The target is an HPr family phosphocarrier protein from Bacillota.

Target sequence: MKNRKIKINLKNPERIKDFLKTVEKYKSDIDIMTDRATIDAKSIIGIFALDLTDDIYVQIISDNVAECRKFEAEMEQFR

Starting antibody Fv, numbered sequentially along its heavy (HC) and light (LC) chains: VH: EVQLQQSGPELVKPGASVKISCKASGYTLTRYSMHWVKQSHGKSLEWVGYTIPELDATGYNQKFKSKATLTLDNSSRTAYMELRSLTSEDSAVYYCVRPESVDNFGIFQYWGQGTTLTVSS VL: DIKMTQSPSSMYASLGERVTITCKASQGIYNQLSWFQQKPGKSPKTLIYRANSLVDGVPSRFSGSGSGQDYSLTISSLEYEDMGIYYCLQLYKDNLTFGAGTKLELK

Modelled complex:
Amino acid sequence: MKNRKIKINLKNPERIKDFLKTVEKYKSDIDIMTDRATIDAKSIIGIFALDLTDDIYVQIISDNVAECRKFEAEMEQFR
Amino acid sequence: EVQLQQSGPELVKPGASVKISCKASGYTLTRYSMHWVKQSHGKSLEWVGYTIPELDATGYNQKFKSKATLTLDNSSRTAYMELRSLTSEDSAVYYCVRPESVDNFGIFQYWGQGTTLTVSS
Amino acid sequence: DIKMTQSPSSMYASLGERVTITCKASQGIYNQLSWFQQKPGKSPKTLIYRANSLVDGVPSRFSGSGSGQDYSLTISSLEYEDMGIYYCLQLYKDNLTFGAGTKLELK
Repeated sequence: MKNRKIKINLKNPERIKDFLKTVEKYKSDIDIMTDRATIDAKSIIGIFALDLTDDIYVQIISDNVAECRKFEAEMEQFR
Repeated sequence: EVQLQQSGPELVKPGASVKISCKASGYTLTRYSMHWVKQSHGKSLEWVGYTIPELDATGYNQKFKSKATLTLDNSSRTAYMELRSLTSEDSAVYYCVRPESVDNFGIFQYWGQGTTLTVSS
Repeated sequence: DIKMTQSPSSMYASLGERVTITCKASQGIYNQLSWFQQKPGKSPKTLIYRANSLVDGVPSRFSGSGSGQDYSLTISSLEYEDMGIYYCLQLYKDNLTFGAGTKLELK
């Protein structure tokens, strides 16, 4: 189970809100990570606290191929 | 200097509601998250929920979702927690808490002084 | 929810003694853990964040360690003012959860 890390941009409140609405639909765990932190991507508290000057990556933890493809497609809007 | 000043102790009857206030000074209330913490029996700590005004977001610990309502009035620089349908299990000290900004929300830097709620006949 | 199992629930220690308090998370939390101290009659105060970073103004005798599910707070040489209750808090997932606390008393 090796899912690609996807680089995203969450540098404004509207993108953060849209991102959270998107990821909350998934039952699988999703990690969001920077050089210094790994946080649950569904954690609004953690995301609001991230240092957005860092590069930000997301990774879905899933063995379901259809789910992973859907996730990758949905993350394109946050590139 | 950042300060969080909470409303005073409350003695209320079962079934009533109470609204605890947390007045903020020394910073712009809407630019930070605000959290609420319940302390039972002088030890047990439970996170109740948060408000994040910049994201128009309010969320709750599932245990408190039907018990608490968190709101914020920017004009008076005051955050509120309303607790409803009170029982003796709601008797506790309640804190408002603001994290440190940027690079470390894990520092719950600023705490109110606490509001003691006693629910009895 | 991520359960935080904190040990011990209480302990006695002597001045100058090395004290260690532990928290175990029910899953990995990527060092998203804070340690708090609460003295009698006071609000809690953060000592350590991100498992091992010391908050400015906290004495250097306090340190944090650990990774994955297992974390520790250490006081290298206990002082009188260190008496109180200590808590861990995980901040990896929403529904933030505290450990049950450790009451530290002077022997």

All structures and binding effects here are computed predictions that only experiments could confirm.

## Step 1

Q: HC Ile52 packs against target Ile44 and Phe48, and LC Lys93 forms salt bridges with target Asp29 and Asp40. Do you think HC I52F with LC K93S pushes predicted affinity up or down?

A: Down, by prediction. The pose shifts, the bridges disappear, and HC Phe52 reaches only target Phe48. Either lost charge pairing or added bulk could be responsible.

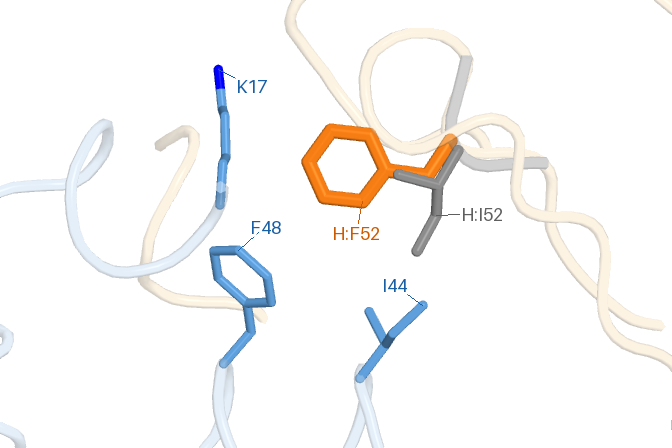
HC I52F near target Lys17, Ile44 and Phe48 (blue), old side chain gray and new orange, with the old binder laid onto the new pose. Only one of the repeated predictions is pictured each time, with dashes for its possible hydrogen bonds; the text follows the consensus of the predictions, so the two can differ.

## Step 2

Q: HC Leu55 rests against target Pro13, Ile16, Ile44 and Phe48, and HC Phe105 against target Ile45 and Ala49. Relative to the running best, would HC L55S and F105S be expected to raise or lower binding?

A: Lower it sharply, the prediction says. No reliable pose emerges. Small, polar serines probably cannot cover this hydrophobic surface.

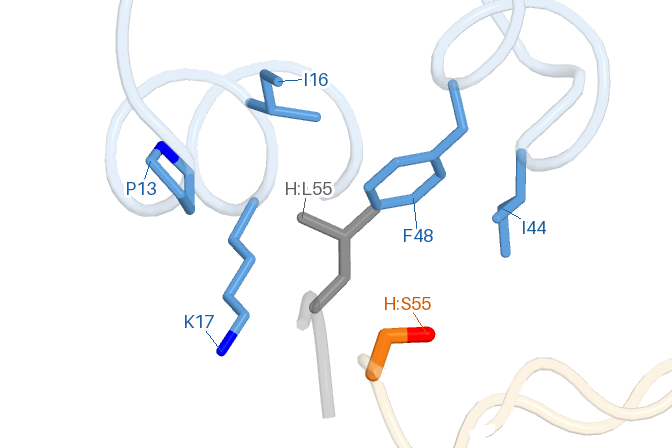
HC L55S with target Pro13, Ile16, Lys17, Ile44 and Phe48.

## Step 3

Q: LC Asp94 hydrogen-bonds to target Ser43 and the Ile44 backbone, and touches Ile45. Would the antibody be predicted to bind better or worse after LC D94L?

A: Better, as modelled, making this the running best. LC Leu94 gives up the hydrogen bonds but still meets target Ser43 and Ile45. Beside an isoleucine, leucine is probably easier to bury than a carboxylate.

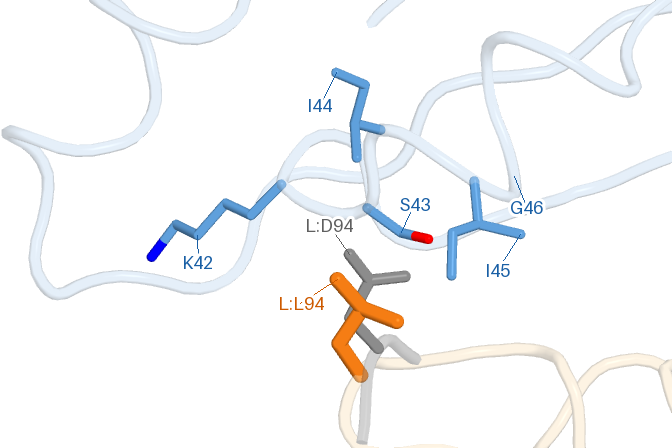
LC D94L with target Lys42, Ser43, Ile44, Ile45 and Gly46.

## Step 4

Q: HC Leu55 covers the target's Pro13/Phe48 patch, HC Val102 and Phe105 meet target Ala49 and its neighbours, and LC Leu91 grazes target Ile39. Which way would HC L55F, V102Y and F105L with LC L91V be expected to push affinity?

A: Far down, by prediction. HC Phe55 keeps the patch, but HC Tyr102 moves to target Asp51 and HC Leu105 loses target Ile45. Hydrophobic coverage may suffer.

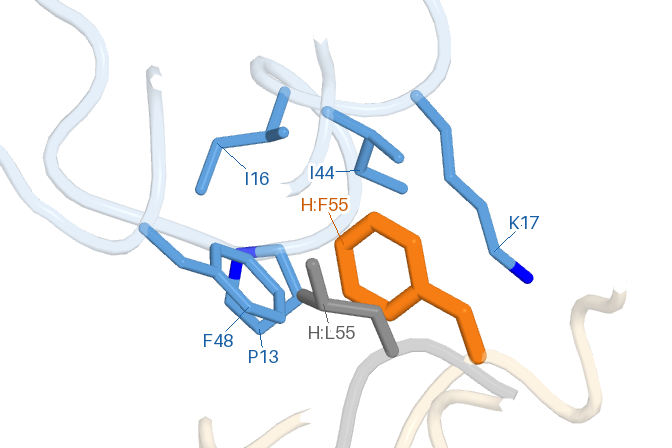
HC L55F with target Pro13, Ile16, Lys17, Ile44 and Phe48.

## Step 5

Q: HC Asp56 brushes target Lys17. LC Tyr92 lies along the target's Thr38–Asp40 strand, hydrogen-bonding to its backbone and to Asp31. Would HC D56A with LC Y92D be expected to raise or lower binding?

A: Lower it greatly, as computed, with no dependable pose. A plausible cause is trading an aromatic ring for a negative charge beside target Asp31 and Asp40.

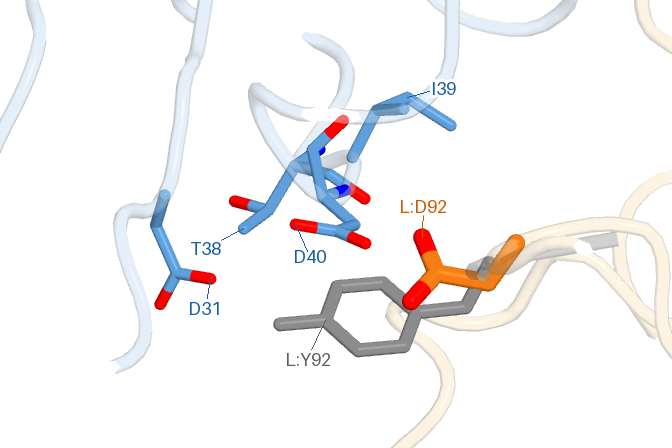
LC Y92D laid onto the earlier pose, with target Asp31, Thr38, Ile39 and Asp40.

## Step 6

Q: HC Leu29 makes no lasting target contact, while LC Gln32 leans on target Ile39. Would modelled binding be better or worse after HC L29S and LC Q32N?

A: Better, as computed, and both join the running best. LC Asn32 hydrogen-bonds to the target Thr38 backbone. The shorter amide may suit this strand, though HC Ser29 could contribute indirectly.

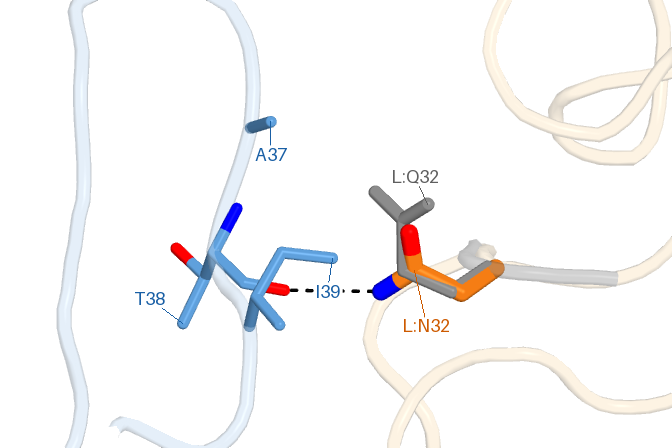
LC Q32N with target Ala37, Thr38 and Ile39.

## Step 7

Q: HC Leu55 sits on its hydrophobic patch, while LC Tyr30, Lys93 and Leu94 engage target Asp31, Asp29 and Ile45, respectively. In your view, does HC L55I with LC Y30G, K93T and L94D push computed affinity up or down?

A: Far down, by prediction. The pose is uncertain, but stripping partners from the target's aspartates while undoing Step 3 probably costs both polar and hydrophobic contact.

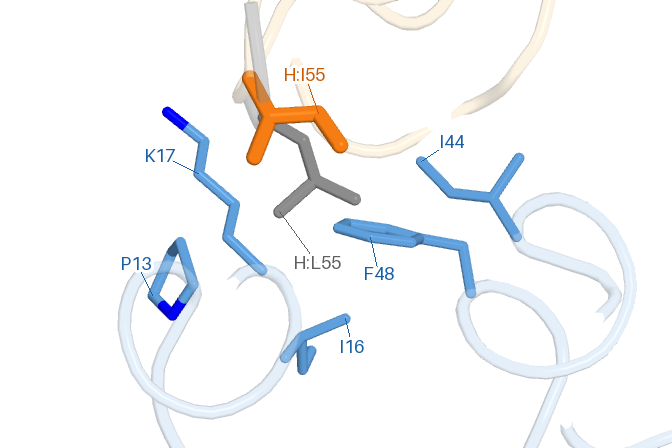
HC L55I with target Pro13, Ile16, Lys17, Ile44 and Phe48.

## Step 8

Q: HC Leu55 reaches target Ile16 within its patch, and HC Phe105 now touches target Ile39, Gly46 and Ala49. Would HC L55I and F105Y be predicted to raise or lower binding?

A: Lower it, as modelled. HC Ile55 gains target Lys17 but loses Ile16, and HC Tyr105 retains only target Ala49. Isoleucine's earlier branching may fit less well, although the substitutions are not tested separately.

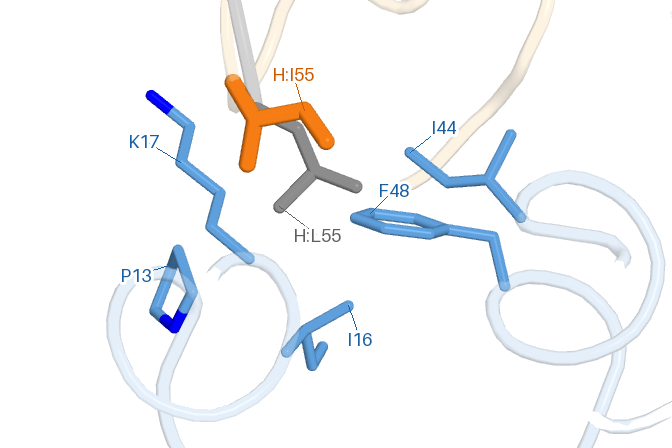
HC L55I beside target Pro13, Ile16, Lys17, Ile44 and Phe48.

## Step 9

Q: LC Asn95 has no consistent contact with the target. Would the antibody be expected to bind better or worse after LC N95P?

A: Neither; predicted binding is similar, so the running best stands. LC Pro95 also stays off the target, and the loop seems to tolerate its rigidity.

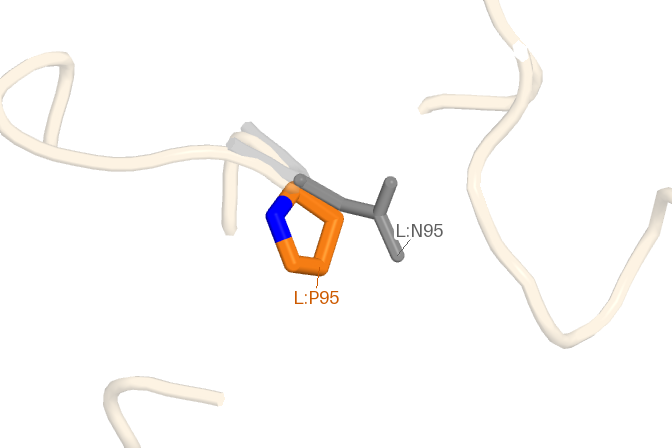
LC N95P, with no target residue close enough to draw.

## Step 10

Q: HC Tyr32 grazes target Phe48, which HC Leu55 covers. LC Asn32 bonds to target Thr38, and LC Arg50 brushes target Arg36. What is your guess for HC Y32N and L55H with LC N32M and R50P: predicted affinity up or down?

A: Down, as modelled. HC His55 only skims the patch, and LC Met32 rests on target Ile39 without the backbone hydrogen bond. Either loss could matter.

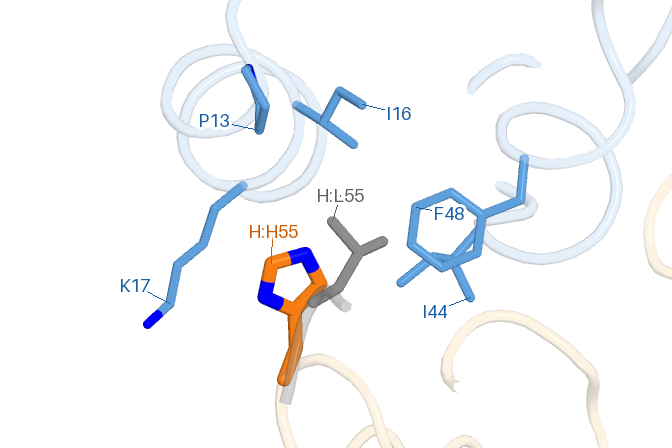
HC L55H with target Pro13, Ile16, Lys17, Ile44 and Phe48.

## Step 11

Q: In the third HC binding loop, Pro99, Gly106 and Ile107 lack stable target contacts, while Phe105 meets target Ile39, Gly46 and Ala49. Would HC P99L, F105Y, G106S and I107L be expected to raise or lower binding?

A: Raise it, the prediction says, and all enter the running best. The new side chains touch the target lightly at most, so their contacts do not explain the gain. HC Asn104 acquires a hydrogen bond to the target Asp51 backbone, suggesting a reshaped loop.

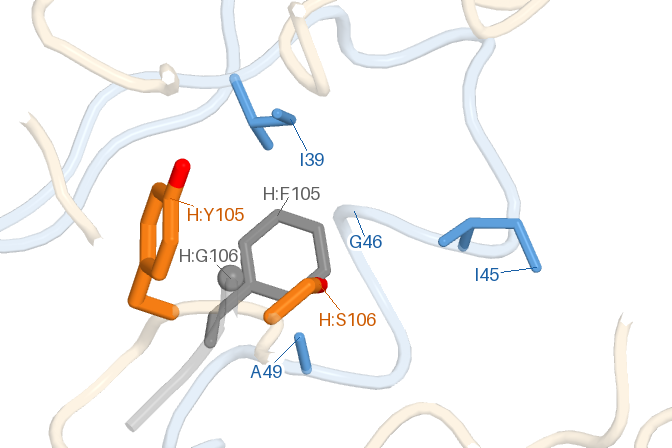
HC F105Y and G106S with target Ile39, Ile45, Gly46 and Ala49.

## Step 12

Q: HC Tyr50 covers target Ile44 and Ile45, HC Ala57 and Asp103 graze target Ile44 and Arg36, respectively, and LC Tyr92 bonds to target Asp31 and Asp40. Is modelled binding better or worse after HC Y50W, A57I and D103W with LC Y92W?

A: Much worse, by prediction. HC Trp50 loses target Ile45, and LC Trp92 stays against the strand without its hydrogen bonds. The larger rings may fit poorly, and both lack tyrosine's hydroxyl.

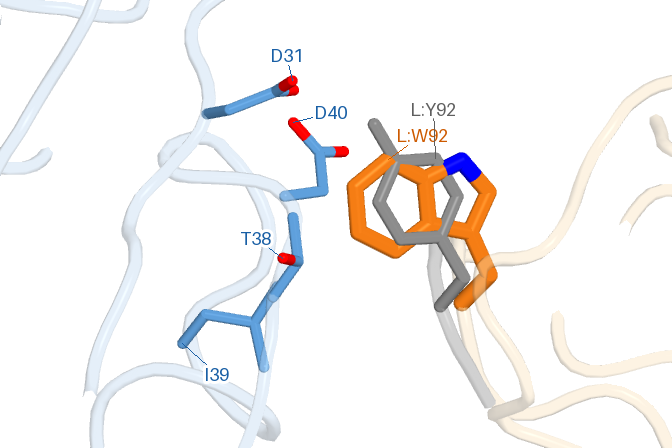
LC Y92W with target Asp31, Thr38, Ile39 and Asp40.

## Step 13

Q: HC Glu54 touches target Phe48, HC Asn104 bonds to target Asp51, and LC Tyr30 and Lys93 pair with target Asp31 and Asp29. Would you say HC E54D and N104Y with LC Y30N and K93N push predicted affinity up or down?

A: Far down, as computed. Packing persists, but those hydrogen bonds and the salt bridge vanish, suggesting that mere contact cannot replace polar pairing.

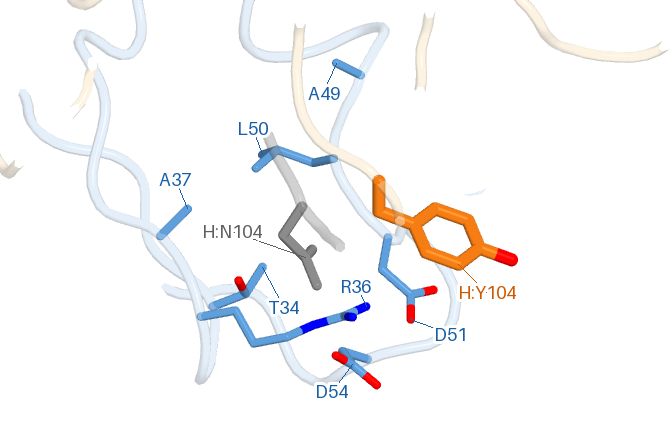
HC N104Y with target Arg36, Leu50, Asp51 and their neighbours.

## Step 14

Q: HC Tyr32 skims target Phe48, HC Tyr50 covers target Ile44 and Ile45, LC Leu91 lacks lasting contact, and LC Tyr92 bonds to target Asp31. Would HC Y32H and Y50D with LC L91I and Y92R be expected to raise or lower binding?

A: Lower it greatly, by prediction, even though LC Arg92 forms a salt bridge with target Asp31. HC Asp50 gives up aromatic packing and brings charge to a hydrophobic surface, which may outweigh that bridge.

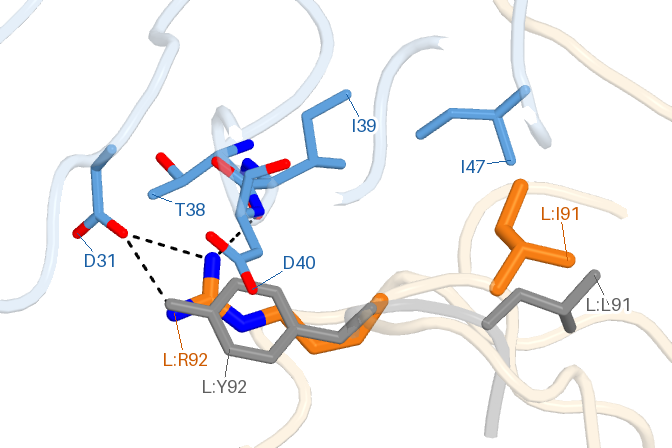
LC Y92R and L91I with target Asp31, Thr38, Ile39, Asp40 and Ile47.

## Step 15

Q: HC Arg31 hydrogen-bonds to the target Phe48 backbone, and HC Leu55 fills the adjoining patch. Would predicted binding be better or worse after HC R31L and L55E?

A: Worse, as modelled. HC Leu31 loses the hydrogen bond, and HC Glu55 retains only target Phe48. A carboxylate probably suits this nonpolar patch poorly.

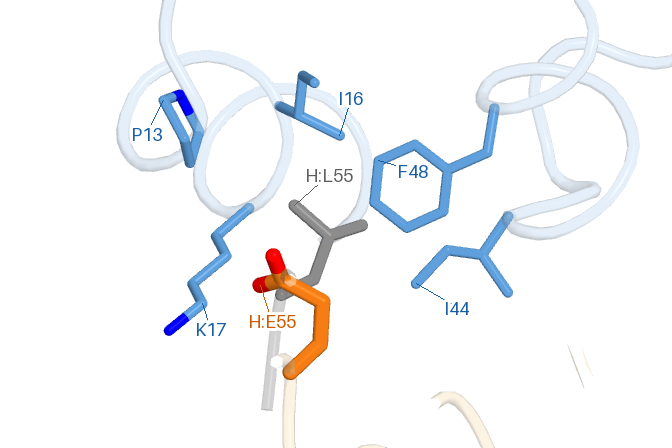
HC L55E with target Pro13, Ile16, Lys17, Ile44 and Phe48.

## Step 16

Q: HC Leu55 reaches target Ile16, HC Tyr105 and Ser106 brush target Ala49, and LC Leu94 meets target Ser43 and Ile45. Do you think HC L55I, Y105F and S106A with LC L94D push computed affinity up or down?

A: Down, by prediction. HC Ile55 again misses target Ile16. LC Asp94 regains its bond to target Ser43, but Step 3 suggests that leucine is worth more there.

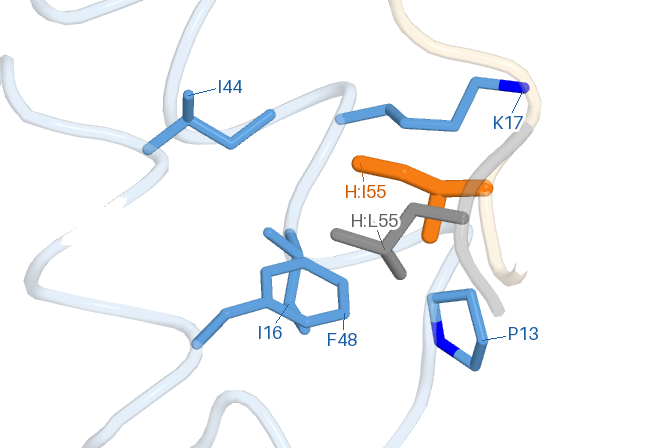
HC L55I near target Pro13, Ile16, Lys17, Ile44 and Phe48.

## What the predictions favor

The overall best comes from Step 11 and carries HC L29S, P99L, F105Y, G106S and I107L with LC Q32N and D94L. It is predicted to bind far better than the start, with a confidently modelled interface.

Final sequence: VH: EVQLQQSGPELVKPGASVKISCKASGYTSTRYSMHWVKQSHGKSLEWVGYTIPELDATGYNQKFKSKATLTLDNSSRTAYMELRSLTSEDSAVYYCVRLESVDNYSLFQYWGQGTTLTVSS VL: DIKMTQSPSSMYASLGERVTITCKASQGIYNNLSWFQQKPGKSPKTLIYRANSLVDGVPSRFSGSGSGQDYSLTISSLEYEDMGIYYCLQLYKLNLTFGAGTKLELK

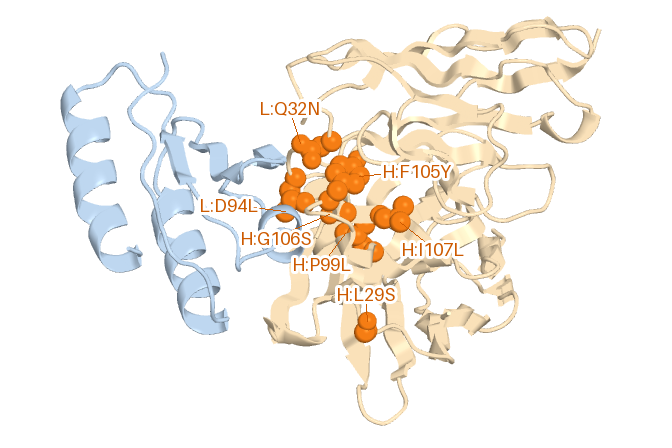
The final complex, with the target pale blue, the binder pale orange and side chains that differ from the start as orange spheres.

Against the target's helices, the predictions favor hydrophobic side chains: HC Leu55 on target Pro13, Ile16, Ile44 and Phe48, HC Tyr50 and Ile52 over target Ile44 and Ile45, and LC Leu94 beside target Ile45.

Along the acidic strands, they favor polar partners: LC Tyr30 and Tyr92 donating hydrogen bonds to target Asp31, and positive LC Lys93 pairing with target Asp29. LC Asn32, HC Arg31 and HC Asn104 add bonds to the target's backbone.

They argue against acidic or small polar residues on the hydrophobic face, against removing those polar partners, and against replacing HC Leu55, even with isoleucine. Only LC D94L shows its benefit in isolation, so the other preferences are inferences from grouped substitutions.